The starting design was a 118-residue nanobody (VHH) modelled against a polyketide cyclase/dehydrase/lipid transport protein from an unclassified Rhodococcus. It sat on a mostly helical surface, using all three CDRs and part of its framework. All structures and binding effects described here were computed, not measured.

Target sequence: MVATHKLSNSHITVSGRLSADRLAELAHYVAENAGSTAKIRFEGSQAGTISYSIRSWVGASMMTFDVHITNQGDCSSAKSKIDMFKTTQQTMFFIPVTPKQLLGYSMYKRFMEGLALAVRAEDPNADVQIIEQPQFV

Starting nanobody, numbered sequentially along the chain: QVQLVETGGGLVQPGGSLKLSCAASGSISSFNVLGWYRQAPGKQRELVATMWKDGTTYSEDSVKGRFTISRDNAKNTVYLQMNSLKPEDTAVYYCNAISLGFDIKEYWGQGTQVTVSS

Structure prediction before any mutation:
């Protein structure tokens, strides 16, 4: 098992005074409003984890990601995680000529950026970080 | 490109009222969040109040009950009604708009000064 992609461990973290229920509402709102050539679909939730898929215009899943929401006493936190993804890469004569592309990442990044803005609109002191990084296995 | 222009600032005595206006160069009904921020000299910019597209509002505790955000979509204008003003409310007030749709964008006005002094 080698490195999967330079962005495959990219995530947003949120910590602040908004309730867990409010964070979930904002996540759903951002997912529904992140209009583009692809769509974010709610797949379900359990135990503080909300699951989404990013789908092409024909409905094919390009990526799934989760948002994990926890209570921390009088504040709450959220962290996103890419769960499953596909890559694509251009070749010339069967030799790669571009870096691998993480399918659906632009929509995942839109989700993270949108959630950051939405949280700060109600909790200006929230600790919100977007981290773009690889996962090595 | 949307431009936001604030007006209505000025000098007012403690306990007085002001109504700020923020005129947008385009439609405000398409923005997901409209807001007012303020910045006092030597301080960080802080949130005052926001209004979501569905009409849900949020206000900081220090202004809750005294300041009210509202809008007139036909005039493409956002308002901040400020009552019971205190010297601590002295700041430059900025209008803000957030799009969460096709483009994720944040727009700022240039600000209007509010001074509360005896």
């Amino acid at each position: 098992m080698v490195a999967t992609h330079k962005l495959s461990n990219s995530h947003i973290t949120v910590s602040g005074r908004l309730s867990a229920d409010r964070l979930a509402e904002l996540a759903h709102y951002v997912a529904e409003n992140a209009g583009s050539t692809a769509k974010i679909r709610f797949e379900g939730s359990q135990a503080g984890t909300i699951s989404y898929s990013i789908r092409s215009w024909v409905g094919a899943s390009m990526m799934t990601f989760d948002v994990h929401i926890t209570n921390q006493g009088d504040c709450s936190s959220a962290k996103s995680k890419i769960d499953m993804f596909k890559t694509t890469q251009q070749t010339m004569f069967f030799i790669p000529v571009t870096p691998k592309q993480l399918l659906g990442y632009s929509m995942y990044k839109r989700f993270m950026e949108g959630l950051a803005l939405a949280v700060r609109a109600e909790d200006p002191n929230a600790d919100v970080q977007i981290i773009e990084q690889p996962q090595f296995v | 490109q949307v431009q936001l222009v604030e007006t209505g600032g000025g000098l007012v005595q403690p306990g007085g009222s002001l109504k700020l206006s923020c005129a947008a160069s385009g439609s405000i009904s398409s923005f997901n969040v409209l807001g007012w921020y303020r910045q006092a000299p030597g301080k960080q910019r802080e949130l005052v109040a926001t209004m979501w597209k569905d009409g849900t509002t949020y206000s900081e505790d220090s202004v809750k009950g005294r300041f009210t955000i509202s809008r007139d979509n036909a005039k493409n204008t956002v308002y901040l009604q400020m009552n019971s003003l205190k010297p601590e409310d002295t700041a430059v007030y900025y209008c803000n708009a957030i799009s969460l749709g096709f483009d994720i964008k944040e727009y700022w006005g240039q600000g209007t000064q509010v001074t509360v002094s005896s």

In CDR1, Asn32 hydrogen-bonded to target Tyr29 and Asn33. CDR2 lay against target Leu26, Tyr29, Ala121 and Glu122, while CDR3 covered the target helix from Arg110 to Leu117. Framework Glu60 formed a salt bridge with target Arg17.

The first trial was Thr50→Gln, in CDR2. The threonine had rested on target Ala121 and hydrogen-bonded to its backbone. When the edit was introduced, the predicted complex was far weaker. No reliable pose emerged, but the longer side chain may not have fitted so close to the helix.

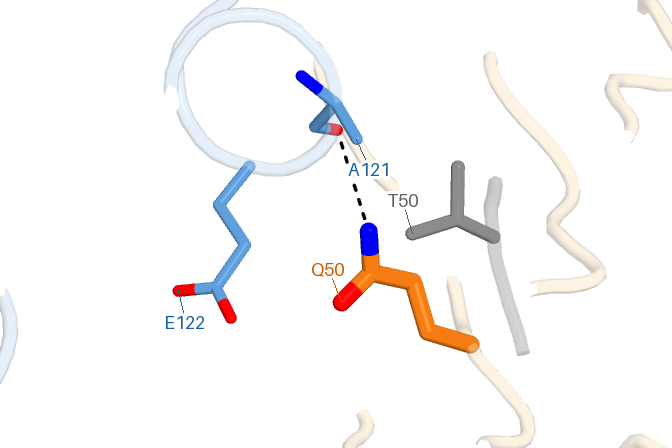
Thr50→Gln beside target Ala121 and Glu122, with the old side chain gray, the new one orange and target residues blue. Dashes in these pictures mark polar contacts in a single prediction; the text follows the consensus of the predictions, so the two can differ.

Gly101→Thr changed a CDR3 residue whose backbone had hydrogen-bonded to target Arg110. Predicted affinity stood above that of the starting design, and the variant became the current lead. Thr101 lacked that bond and only grazed target Asn33, so the contacts did not explain the gain. Replacing glycine may have steadied the loop.

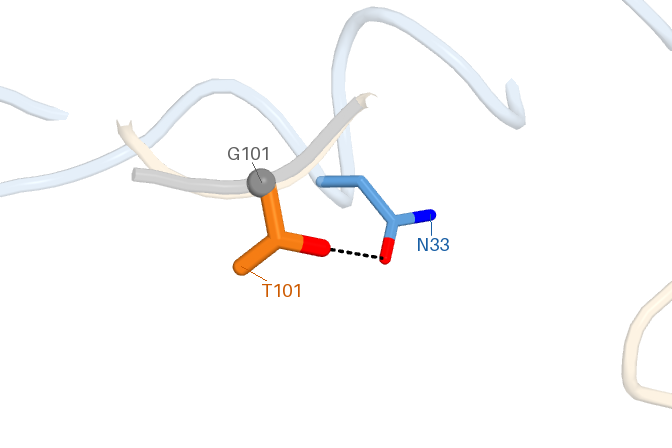
Gly101→Thr beside target Asn33.

Leu100→Tyr replaced a CDR3 leucine that lay against target Tyr29 and Gly114. Set against the current lead, its computed affinity came out far behind. The variant could not be placed with confidence. Glycine leaves a shallow hollow on a helix, which perhaps held leucine but not a rigid ring.

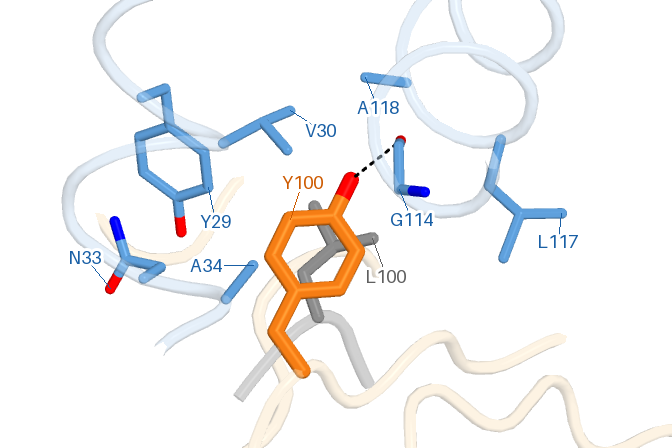
Leu100→Tyr among target Tyr29, Asn33, Gly114 and Leu117.

Val33→Thr added a hydroxyl to a CDR1 position that only brushed target Ala121. This sequence was predicted to bind about as tightly as the current lead and was not kept. Thr33 made the same light contact, while small gains and losses appeared elsewhere. A side chain of similar size was apparently tolerated.

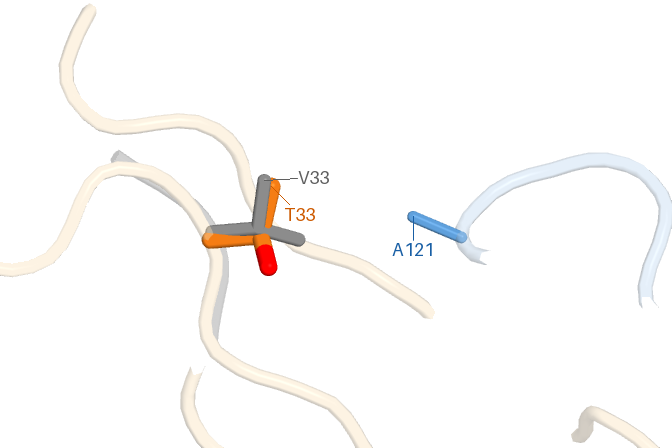
Val33→Thr beside target Ala121.

Leu100→Phe returned to the leucine on target Tyr29 and Gly114. In the model, the variant bound far less strongly than the current lead, and its pose was uncertain. Since phenylalanine lacks tyrosine's hydroxyl, the bulk of the ring was the likelier problem in both cases.

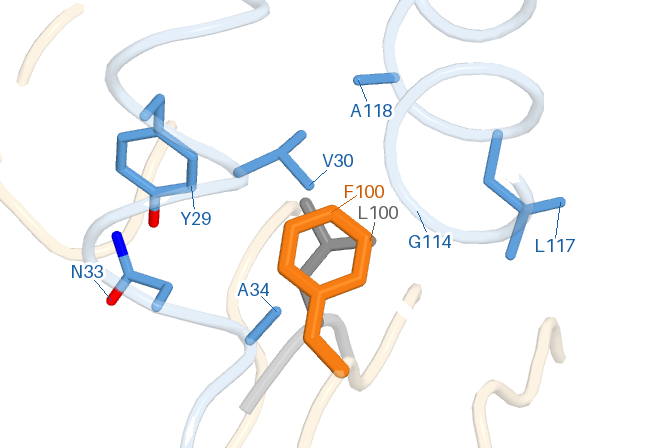
Leu100→Phe among target Tyr29, Val30, Gly114 and Leu117.

Trp52→Tyr altered a CDR2 residue that touched target Leu26, Tyr29, Ala118 and Glu122, with a hydrogen bond to the last. The variant showed improved predicted binding and became the current lead. Tyr52 stayed against target Tyr29 and hydrogen-bonded to both Arg22 and Glu122. A hydroxyl can donate and accept at once, which probably suited this charged pair. Nearby, binder Tyr37 took over from Thr50 in bonding to the backbone of target Ala121.

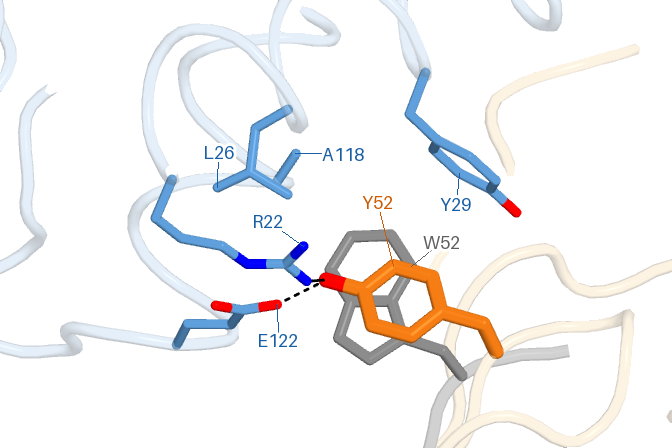
Trp52→Tyr among target Arg22, Leu26, Tyr29, Ala118 and Glu122.

In Val33→Tyr + Leu100→Val, the old valine had skimmed target Ala121. The leucine by now touched target Tyr29, Asn33 and Gly114, with its backbone bonded to Arg110. With both edits introduced, the modelled complex was far weaker and had no dependable pose. Crowding by the tyrosine or lost reach at binder position 100 could have been responsible.

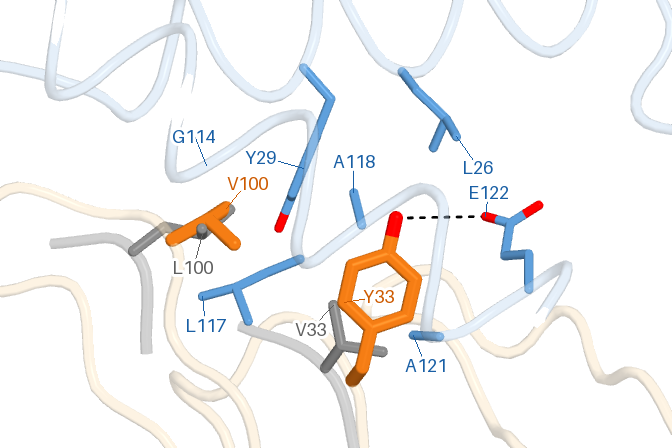
Val33→Tyr + Leu100→Val near target Tyr29, Gly114, Ala118 and Ala121.

Val33→Ile + Ile104→Val changed the same valine near target Ala121, along with a CDR3 isoleucine lying on target Arg110 and Glu113. Computed affinity rose above that of the current lead, and both edits were carried forward. Ile33 settled against target Ala118 and Ala121, Val104 added target Leu117 to the earlier contacts, and Thr101 gained a hydrogen bond to the backbone of target Asn33. A closer nonpolar fit was the likely cause, though neither edit was tested alone.

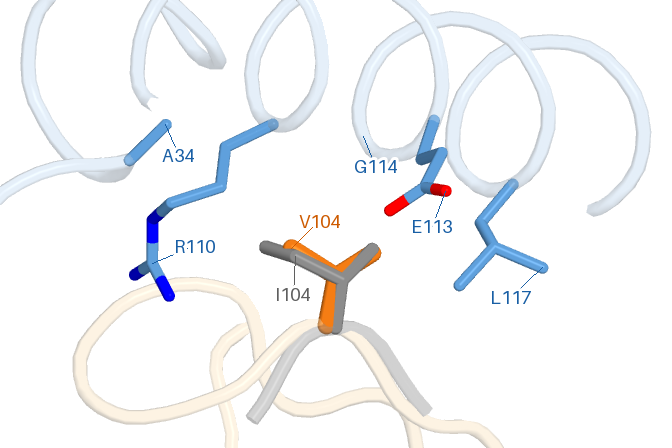
Ile104→Val near target Arg110, Glu113 and Leu117.

Next came Asn32→Thr + Val104→Gln. The asparagine had bonded to target Tyr29 and Asn33, and the valine had touched target Arg110, Glu113 and Leu117. The pair came out far behind the current lead in predicted affinity. Thr32 still touched target Asn33 but lost the hydrogen bond. Gln104 bonded to the backbone of target Gly114 while giving up Glu113 and Leu117. Either loss may have mattered.

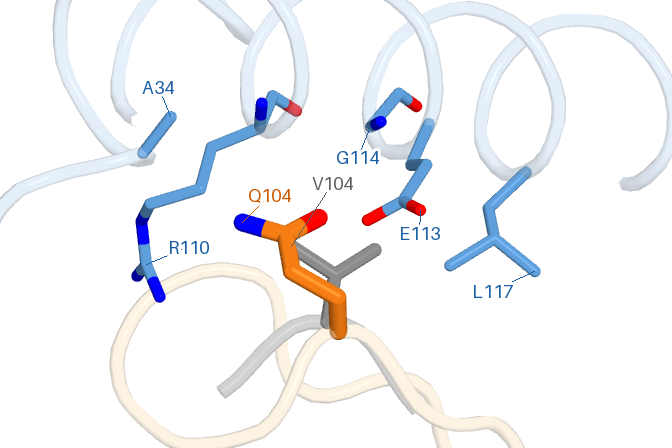
Val104→Gln near target Arg110, Glu113, Gly114 and Leu117.

Phe102→Thr replaced a CDR3 residue that leaned on target Ser36 and bonded through its backbone to Arg110. The sequence was expected to bind with roughly unchanged tightness, so the current lead stayed. Thr102 scarcely reached target Arg110, while binder Leu100 picked up target Val30. The ring seemed to contribute little on balance.

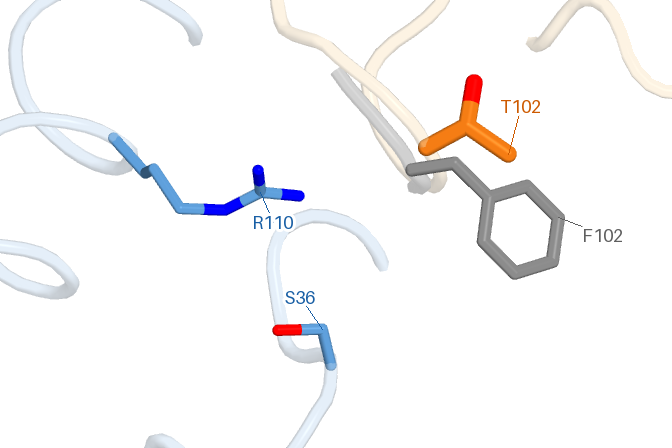
Phe102→Thr beside target Ser36 and Arg110.

Thr50→Phe + Leu100→Tyr changed a threonine now only lightly touching target Ala121 and Glu122, plus the leucine on target Tyr29, Asn33 and Gly114. The variant was computed to bind far less strongly than the current lead. It gave no trustworthy pose. Tyr100 had already been damaging alone, so the effect of Phe50 could not be separated.

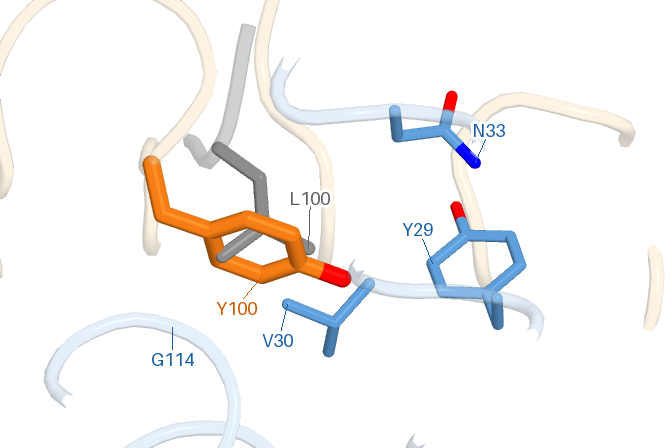
Leu100→Tyr among target Tyr29, Val30, Asn33 and Gly114.

Thr50→Asp + Leu100→Phe replaced the same two residues, with the same prior contacts. The variant showed greatly reduced predicted binding, again without a settled pose. Asp50 might have been repelled by target Glu122, but Phe100 alone had earlier been enough for a large loss.

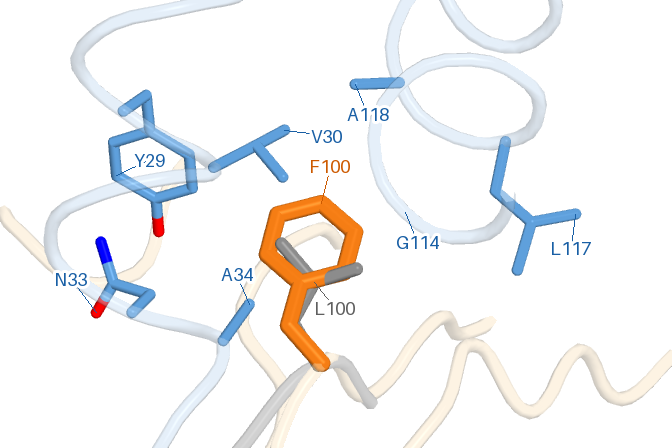
Leu100→Phe near target Tyr29, Asn33 and Gly114, with the variant laid onto the earlier design's pose.

Asp103→Glu lengthened an acidic CDR3 residue that just reached target Arg110. With this edit, the predicted complex was essentially no different, and the current lead was retained. Glu103 remained just as peripheral, and its extra length produced no salt bridge.

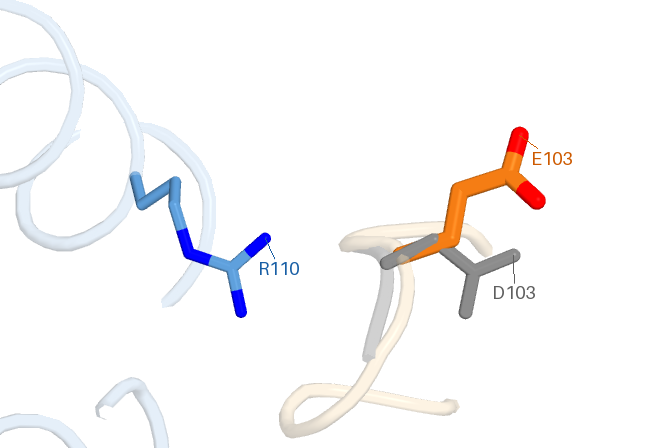
Asp103→Glu beside target Arg110.

Asn32→Tyr + Tyr58→Asn replaced the asparagine bonded to target Tyr29 and Asn33 and a CDR2 tyrosine resting on target Glu122. Modelled affinity stood far below that of the current lead. Tyr32 reached the backbone of target Gly114 but lost the bond to Asn33, and binder Leu100 lost its contacts with target Tyr29 and Asn33. Asn58 still touched target Glu122. The new ring may have displaced the leucine, although a cost from Asn58 could not be excluded.

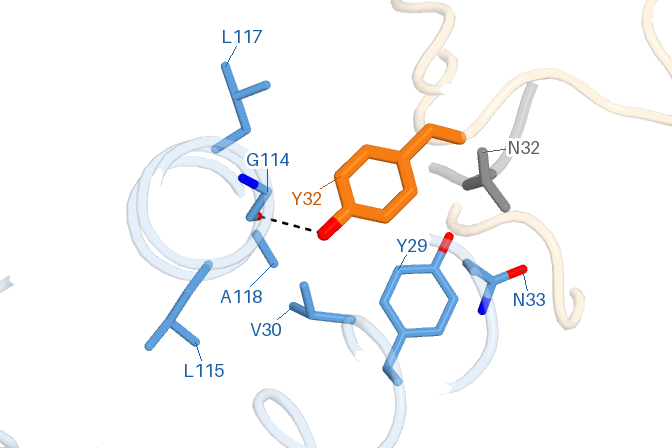
Asn32→Tyr among target Tyr29, Asn33 and Gly114.

Lys53→Pro + Leu100→Val involved a CDR2 lysine at the edge of target Tyr29 and the leucine spanning target Tyr29, Asn33 and Gly114. Against the current lead, predicted affinity came out far behind. Pro53 stayed marginal, while Val100 kept only target Gly114 and lost the backbone bond to Arg110. Valine was probably too short, though proline could also have strained CDR2.

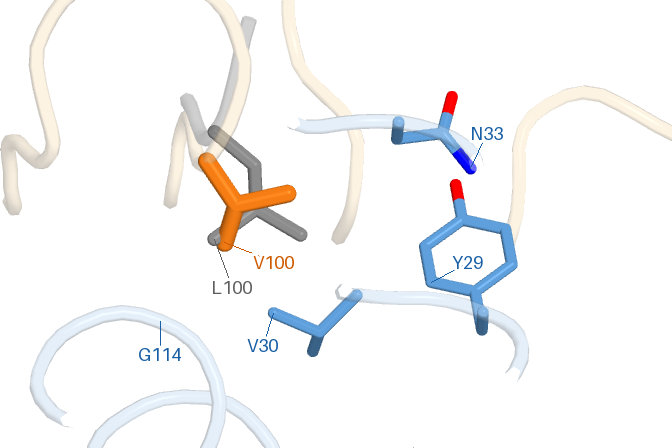
Leu100→Val among target Tyr29, Val30, Asn33 and Gly114.

Asp103→Lys + Val104→Asp changed the aspartate near target Arg110 and the valine on target Arg110, Glu113 and Leu117. This sequence was predicted to bind far more loosely. Lys103 hardly engaged the target. Asp104 touched target Leu117 and bonded to the backbone of Gly114, but sat close to the like charge of Glu113. Repulsion there was a plausible cause, though the charge reversal at binder position 103 may have contributed.

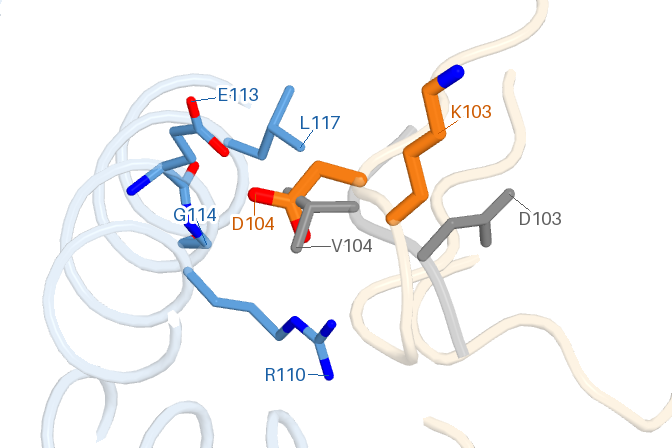
Asp103→Lys + Val104→Asp near target Arg110, Glu113, Gly114 and Leu117.

The best design overall carried Val33→Ile + Trp52→Tyr + Gly101→Thr + Ile104→Val. Its predicted binding was far better than that of the starting design, and its interface was modelled with confidence.

Final sequence: QVQLVETGGGLVQPGGSLKLSCAASGSISSFNILGWYRQAPGKQRELVATMYKDGTTYSEDSVKGRFTISRDNAKNTVYLQMNSLKPEDTAVYYCNAISLTFDVKEYWGQGTQVTVSS

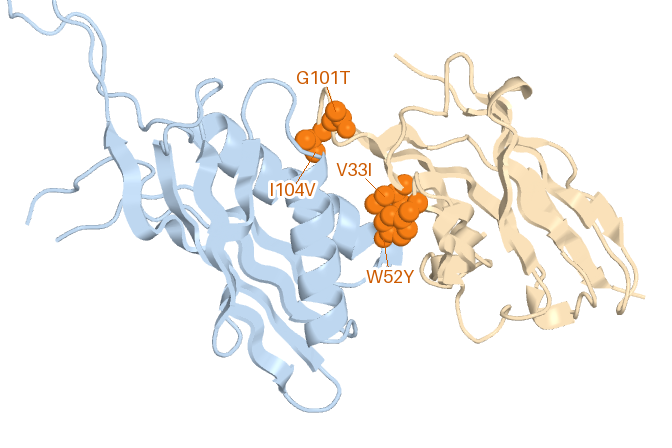
The final complex, with the target pale blue, the binder pale orange and the side chains that differ from the start as orange spheres.

For this target, the predictions favored medium-sized aliphatic side chains against the helices: Leu100 on target Tyr29, Asn33 and Gly114, and, as a pair, Ile33 on target Ala118 and Ala121 with Val104 on target Arg110, Glu113 and Leu117. They also favored Tyr52 bridging target Arg22 and Glu122, and threonine over glycine at binder position 101. Around these, the best design kept Asn32 bonded to target Tyr29 and Asn33, the CDR3 backbone bonded to target Arg110, and framework Tyr37 and Glu60 engaging target Ala121 and Arg17, respectively. Binder positions 102 and 103 tolerated the single edits tried. The predictions argued most directly against aromatic rings at binder position 100 and glutamine at 50. On the weaker evidence of paired edits, they also argued against shortening Leu100, replacing Asn32, placing a ring at 33, or putting a polar or acidic side chain at 104.